The target was a response regulatory domain-containing protein from Elusimicrobiota.

Target sequence: MKKRILIVEDEASIIDLLTLVLTREGYEVFSCQTGRDAIATIKKVHPHLVILDVMLPGLDGASIVKIMSEDETLSSIPVIITSALVESEKLFSTHPQVKAFCSKPFVLTDFVAKAKQALGD

Starting binder sequence: GKKRKRFIRRILEIINLFFDLVEENAKNPAADGIAIKIVKALLKEIDKEMDDDDVPPELKYLLINIKLSLEKYLEELERRKKKKDDDDDDQ

Modelled complex:
């Protein structure tokens, strides 16, 4: 049974890029393009890892992590934060559910390594 | 259209070649010199696409991600070669 990864990202080309590199590693990859839909999509997909952009239309990444941490069914799902803004890391530095921060543009091999580590692989 | 789809396919092919190279070179580290040459050739191909005015800026952003990844791997390969040379000299 393949582990499931959900990408929450509004830019289609970035979704395509991350989907390719994660699918190569044997993961089943799902995507969501708005923060508004993120929680419902997480509940539907039941991912083992969420890759979460900070700057999303609608509900921002910090709010999504907070909602996940307050829901017993979601609070154990590891999160990797992605952002073009270095300052965003401070928002998540003490959050135990956030396992890594990946700055944009990506070093793809480092990104894959962090995803594997967050999944215990 | 057709040009955008062909460009995306070419970018994805470069990514696949890069990951194939990383995987194969992990099995045979003695081939670091060959891997360095292949990475440098891929970087030249990417720089050619970066200079192509027909490539939309959004797609050039994908090339930046791949370029950074190749540059990071090149640095690692060159560091591994230098460390191996130093260890051999110390023996």
């Amino acid at each position: 049974m393949k582990k499931r990864i959900l990408i929450v990202e509004d830019e289609a080309s970035i979704i395509d890029l991350l989907t390719l590199v994660l699918t190569r590693e044997g993961y089943e990859v799902f995507s969501c393009q708005t923060g508004r839909d993120a929680i419902a999509t997480i509940k539907k997909v039941h991912p083992h890892l969420v890759i979460l952009d900070v700057m999303l239309p609608g509900l921002d990444g910090a709010s999504i992590v907070k909602i996940m941490s307050e829901d017993e069914t979601l609070s154990s799902i590891p999160v990797i934060i992605t952002s073009a803004l270095v300052e965003s890391e401070k928002l998540f530095s003490t959050h135990p559910q956030v396992k890594a921060f990946c700055s944009k543009p990506f070093v793809l091999t480092d990104f894959v390594a962090k995803a594997k580590q967050a999944l215990g692989d | 259209g057709k040009k955008r789809k062909r460009f995306i396919r070419r970018i994805l092919e470069i990514i696949n070649l890069f990951f194939d190279l990383v995987e194969e070179n992990a099995k045979n580290p003695a081939a670091d010199g060959i891997a360095i040459k292949i990475v440098k050739a891929l970087l030249k191909e990417i720089d050619k696409e970066m200079d192509d005015d027909d490539v939309p800026p959004e797609l050039k952003y994908l090339l930046i991600n791949i370029k950074l990844s190749l540059e990071k791997y090149l640095e690692e390969l060159e560091r591994r070669k230098k460390k191996k040379d130093d260890d051999d000299d110390d023996q």

All structures and outcomes below were predicted computationally, and none was tested by experiment.

## Variant 1: S69A

S69A, within the binding region, was predicted to strongly disfavor binding. In the binder's third helix, S69 had rested against target L108 and hydrogen-bonded to its backbone. With alanine, no reliable binding arrangement emerged, probably because the hydroxyl needed for that bond was gone. The starting sequence remained the working design.

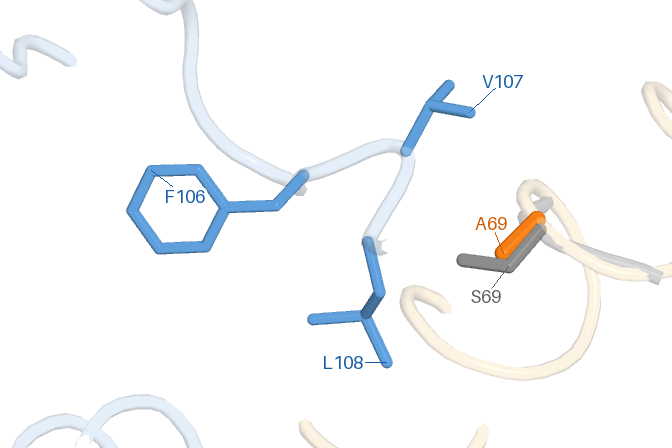
S69A laid onto the earlier design's pose near target F106, V107 and L108, with the old side chain gray, the new one orange and target residues blue. Dashes in these pictures mark polar contacts in a single prediction; the discussion ignores those that don't recur across predictions.

## Variant 2: F19Q+L68V

In the F19Q+L68V variant, the binder's predicted hold was much weaker. F19, in the first helix, had covered target V21, R24, L108, T109 and V112, while L68, in the third, had lain against target P105 and V107. The variant could not be placed with confidence. Polar glutamine and shorter valine plausibly covered these largely nonpolar surfaces poorly, although their effects could not be separated. Both swaps were dropped.

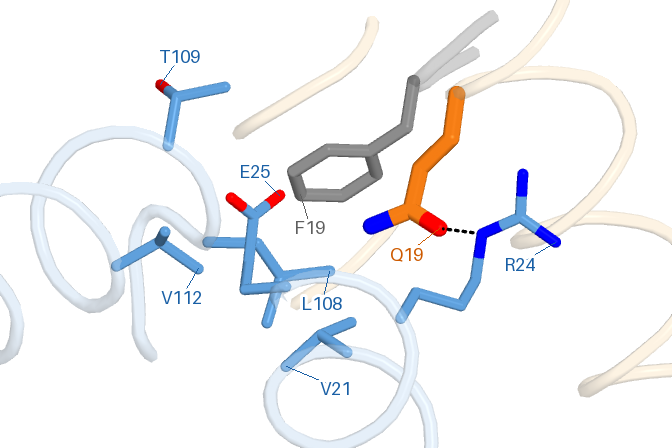
F19Q with target V21, R24, L108, T109 and V112.

## Variant 3: E23D+N65S

E23D+N65S appeared to leave predicted affinity higher. In the first helix, E23 had only grazed target R24, whereas the shorter D23 formed a salt bridge with it. In the third, S65 kept the hydrogen bond from N65 to the backbone of target F106 but gave up packing against L17 and P105. Binder L12 gained contact with target D16, while binder S69 and K72 lost some packing. The new charge pair may have outweighed the losses, though neither swap was tested alone. This became the working design.

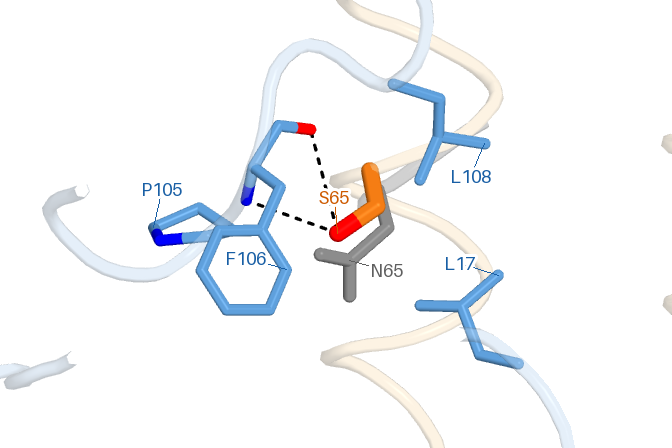
N65S with target L17, P105, F106 and L108.

## Variant 4: R4L+S65W+S69F

Predicted binding by R4L+S65W+S69F trailed far behind that of the working design. R4, early in the first helix, had formed a salt bridge with target E11, and both serines had bonded to the backbone of the target's F106–L108 stretch. No dependable model of the complex resulted. Leucine removed the charge, and aromatic rings probably crowded sites suited to small polar groups. The swaps were discarded.

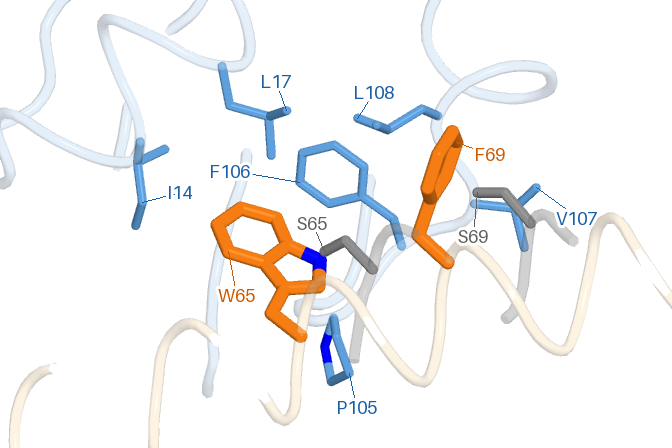
S65W and S69F with target L17, P105, F106, V107 and L108.

## Variant 5: D20Q+I64K

D20Q+I64K was computed to weigh heavily against binding. D20, in the first helix, had formed a salt bridge with target R24, which neutral Q20 scarcely reached. In the third helix, K64 lay against target P105 as I64 had. The lost charge pair was a likely cause, but placing a charge beside the nonpolar proline ring may also have contributed. Neither swap was kept.

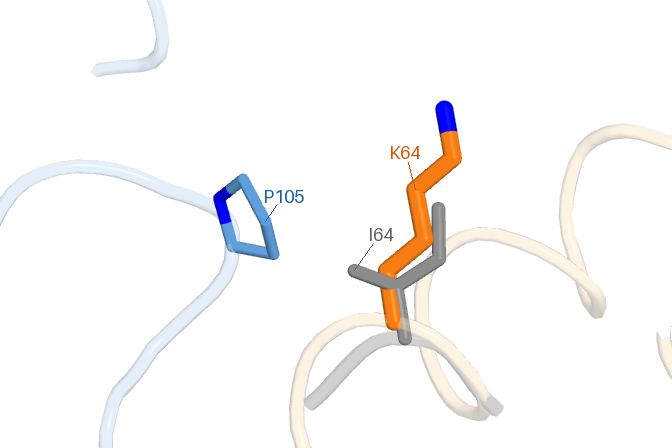
I64K with target P105.

## Variant 6: I8Q+F19W

With I8Q+F19W, the modelled hold on the target was weaker. In the first helix, I8 had skimmed target S13 and D16, and Q8 hydrogen-bonded to D16. W19 retained the phenylalanine's partners and added a hydrogen bond to target E25. However, binder D23 now sat near the like-charged E25, and binder L12 and I15 lost contact with target D16 and L108, respectively. The new bonds may not have compensated for this altered fit, and the variant was set aside.

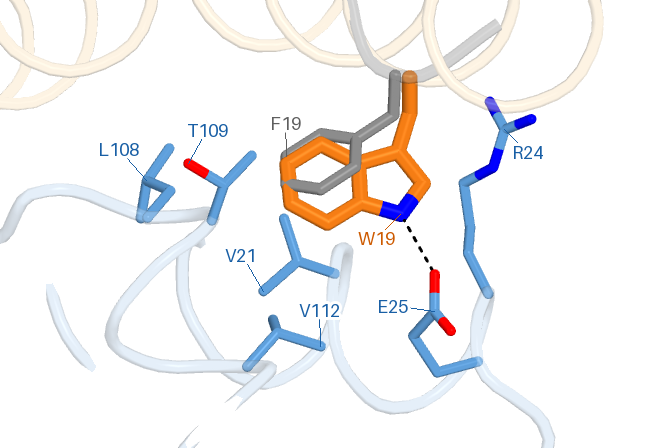
F19W with target V21, R24, E25, L108, T109 and V112.

## Variant 7: R4Y+N16L

R4Y+N16L seemed to raise the expected affinity. Y4 gave up the salt bridge to target E11 and lightly brushed S13 and D16. Midway along the first helix, L16 exchanged the asparagine's hydrogen bond to target R24 for packing against L20. Binder I8 settled against target D16, and binder E58 gained a backbone hydrogen bond to target S13. Burial of leucine against leucine may have helped, although its contribution was not isolated. Both swaps were carried forward.

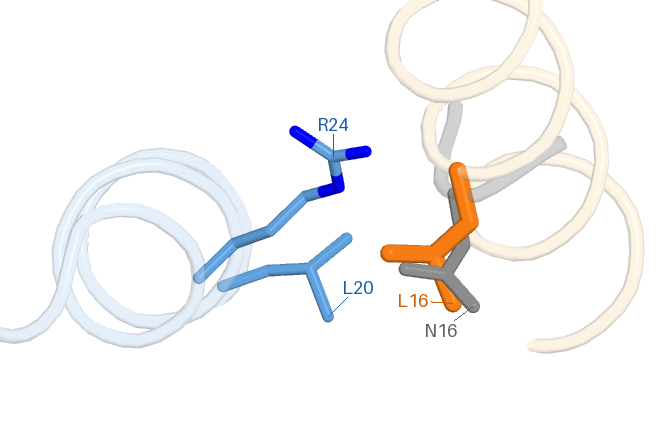
N16L with target L20 and R24.

## Variant 8: K5R+I15V

Computed binding by K5R+I15V fell well short of the working design's. Both sites lay in the first helix, and neither K5 nor R5 engaged the target consistently. V15 kept the isoleucine's contacts with target L20 and L108 and added L17. The recently gained contacts of binder I8 and E58 disappeared, but others formed, so the contacts did not readily explain so large a decline. The pair was not adopted.

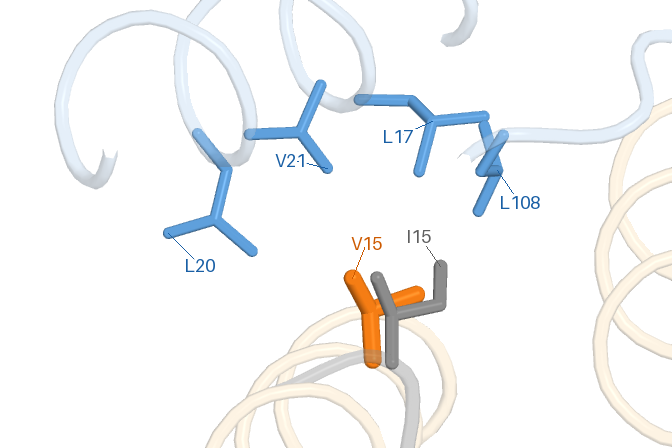
I15V with target L17, L20, V21 and L108.

## Variant 9: I8F+Y61T

I8F+Y61T was predicted to disfavor binding. I8 had packed against target S13 and D16, and F8 retained only D16. In the third helix, Y61 had made marginal contact with target P105, and T61 made equally marginal contact with S13. Binder I15 and L16 lost their packing against target L108 and L20, respectively. These nonpolar losses may have mattered, but could not be assigned to either swap. The working design was unchanged.

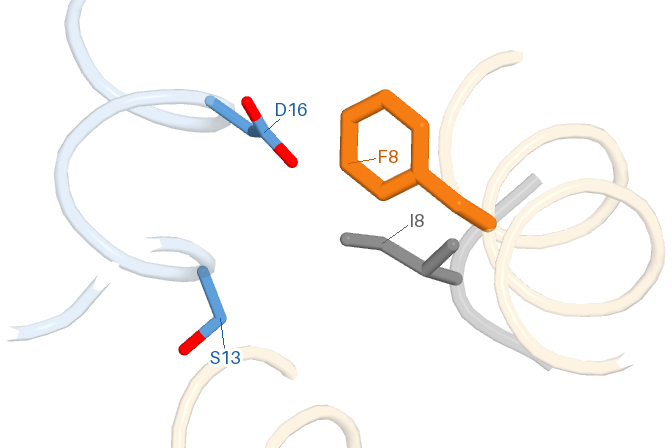
I8F with target S13 and D16.

## Variant 10: D23W+S69I

In the D23W+S69I variant, the predicted hold was far weaker. Binder D23 had paired with target R24, and binder S69 had bonded to the backbone of target L108. The variant's position on the target was uncertain. Tryptophan could not supply the negative charge, nor isoleucine the hydroxyl, so either might have been responsible. Both were abandoned.

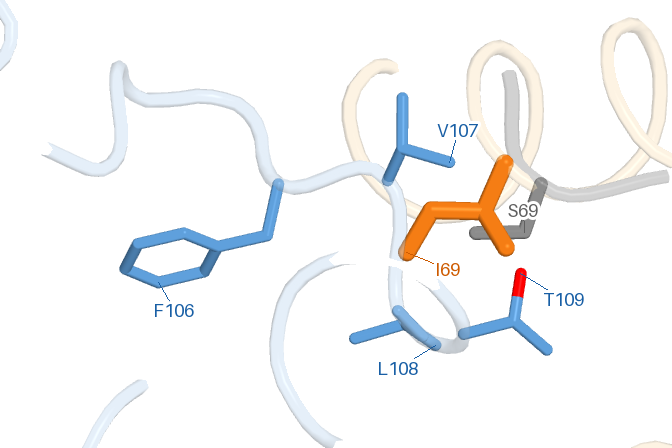
S69I laid onto the earlier design's pose near target F106, V107, L108 and T109.

## Variant 11: L12R+I15V+L62I

L12R+I15V+L62I appeared to leave modelled affinity higher. In the first helix, R12 preserved packing against target L20, presumably through its aliphatic stem, and V15 kept L20 but lost L108. In the third, I62 added target I14 to the leucine's partners, S13 and L17. Binder L16 and I66 also gained target R24 and L17, respectively, while binder I8 left target D16. Closer packing along this target helix may have helped. I15V, part of a steep decline earlier, was evidently tolerated in this combination. All three swaps entered the working design.

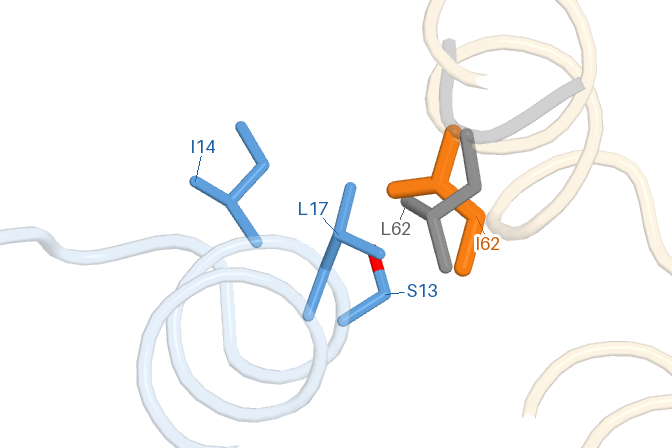
L62I with target S13, I14 and L17.

## Variant 12: S69F

Predicted binding by S69F lagged far behind that of the working design. Binder S69 had still been bonded to the backbone of target L108, and phenylalanine yielded no trustworthy placement. Since small alanine had also fared badly, loss of the hydroxyl was a better common explanation than bulk alone. Serine was retained.

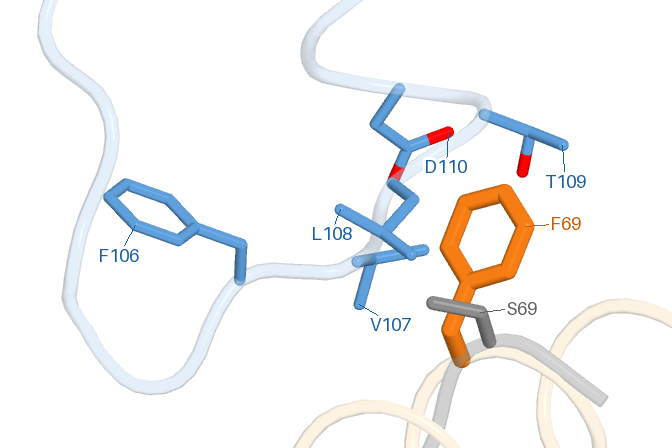
S69F laid onto the earlier design's pose near target F106, V107, L108, T109 and D110.

## Variant 13: F19V+D20H+L59Y

F19V+D20H+L59Y was expected to strongly disfavor binding. F19 had spanned the patch from target V21 to V112, D20 had paired with target R24, and L59, in the third helix, had just reached target S13. No bound arrangement was predicted with confidence. Valine was probably too small for the patch and histidine lacked the negative charge, while the effect of Y59 remained unknown. None was kept.

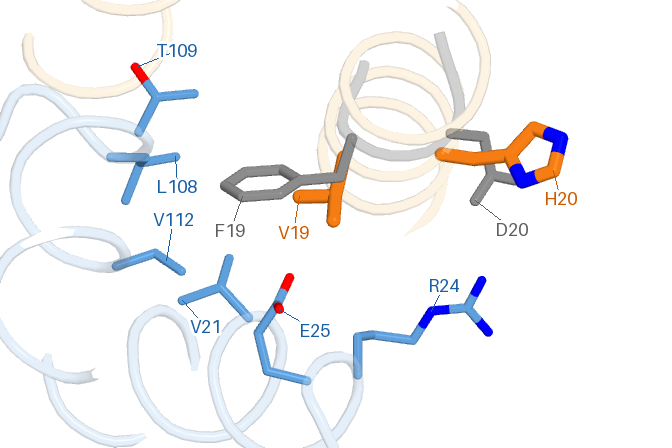
F19V and D20H with target V21, R24, L108, T109 and V112.

## Variant 14: I8F

With I8F alone, the binder's computed hold was stronger. I8 no longer had a lasting target contact, whereas F8 packed against target D16, and binder Y4 and E58 both came to rest on target S13. The larger ring plausibly closed a gap at this edge of the interface. Its earlier showing may have reflected the accompanying Y61T or the different background. I8F joined the working design.

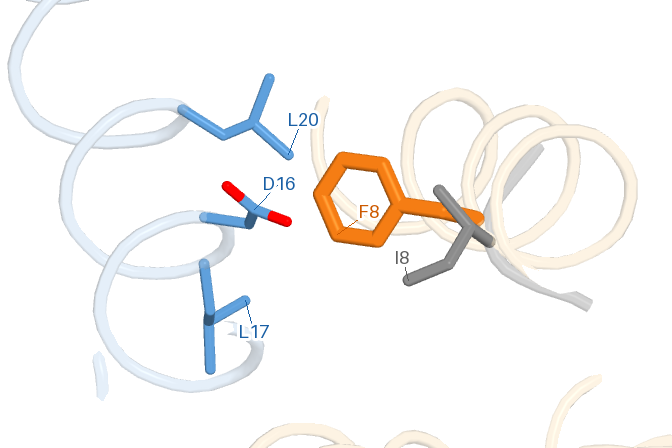
I8F with target D16, L17 and L20.

## Variant 15: Y61T+L68K

Y61T+L68K seemed to leave predicted affinity about where it was. Y61 had packed against target I14, while T61 only skirted E11. K68 kept the leucine's contacts with target P105 and V107, presumably through its long carbon chain, and added a hydrogen bond to the P105 backbone. Binder S69 gained a bond to the backbone of target F106, and binder F19 lost its backbone bond to target R24. Gains and losses may have cancelled, and the swaps were not adopted.

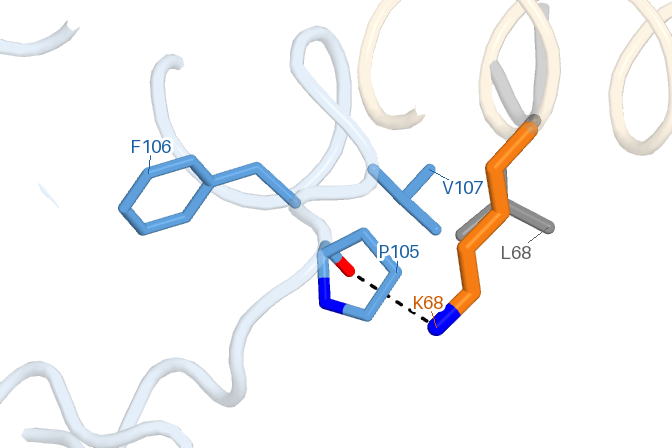
L68K with target P105, F106 and V107.

## Variant 16: L16Q+E58D+S65G

Modelled binding by L16Q+E58D+S65G trailed that of the working design. Q16 kept contact with target L20 but lost R24. In the third helix, D58 lost the backbone hydrogen bond to target S13 and lay near the like-charged E11. G65 lost the bond to the backbone of target F106 and hardly met P105 or F106. Any of these changes could have contributed, and the variant was dropped.

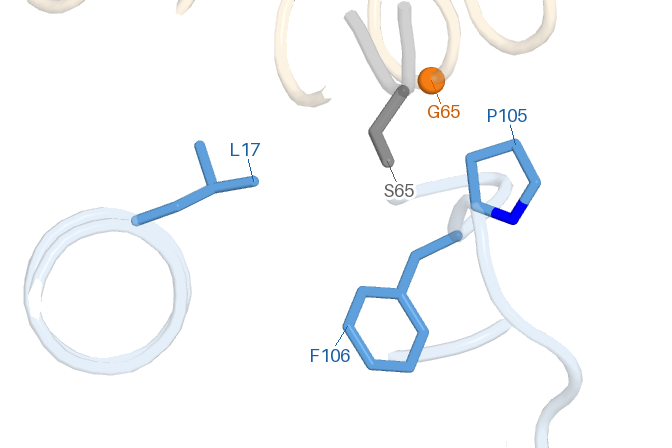
S65G with target L17, P105 and F106.

## Final design and target preferences

The best design was variant 14, carrying R4Y+I8F+L12R+I15V+N16L+E23D+L62I+N65S. It was predicted to bind far better than the starting design, with a confidently modelled interface.

Final binder sequence: GKKYKRFFRRIREIVLLFFDLVDENAKNPAADGIAIKIVKALLKEIDKEMDDDDVPPELKYILISIKLSLEKYLEELERRKKKKDDDDDDQ

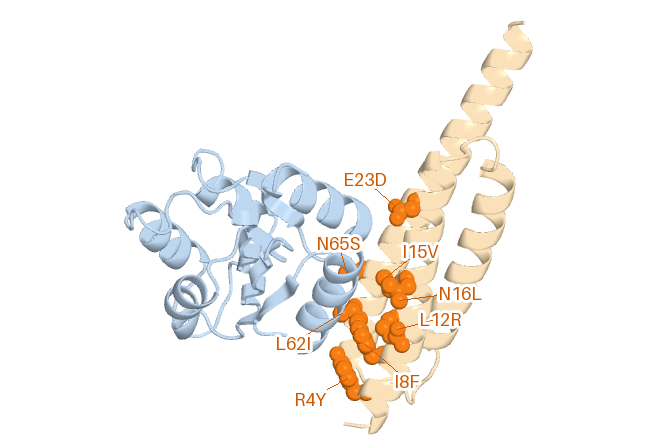
The final complex, with the target pale blue, the binder pale orange and side chains differing from the start as orange spheres.

The predictions favored small polar side chains against the backbone of the target's P105–L108 stretch. The clearest case was binder S69, which bonded to L108 and tolerated neither alanine nor phenylalanine. At binder position 65, serine or asparagine could bond to F106, whereas variants containing glycine or tryptophan fared worse. Binder I64 and L68 covered target P105 and V107, and binder K72 paired with target D110.

The favored designs also placed binder F19 on the patch around target V21, L108, T109 and V112, with the acidic binder residues D20 and D23 beside target R24. Every variant altering this trio did worse, although always with other swaps present. Along the target's S13–L20 helix, the predictions favored packing from aromatic binder residues at positions 4 and 8, nonpolar ones at 15, 16, 62 and 66, and leucine or arginine at 12.

Above all, the predictions argued against removing the hydroxyl at binder position 69. More tentatively, they disfavored shrinking F19, neutralizing the partners of target R24, and bringing acidic groups closer to target E11 or E25.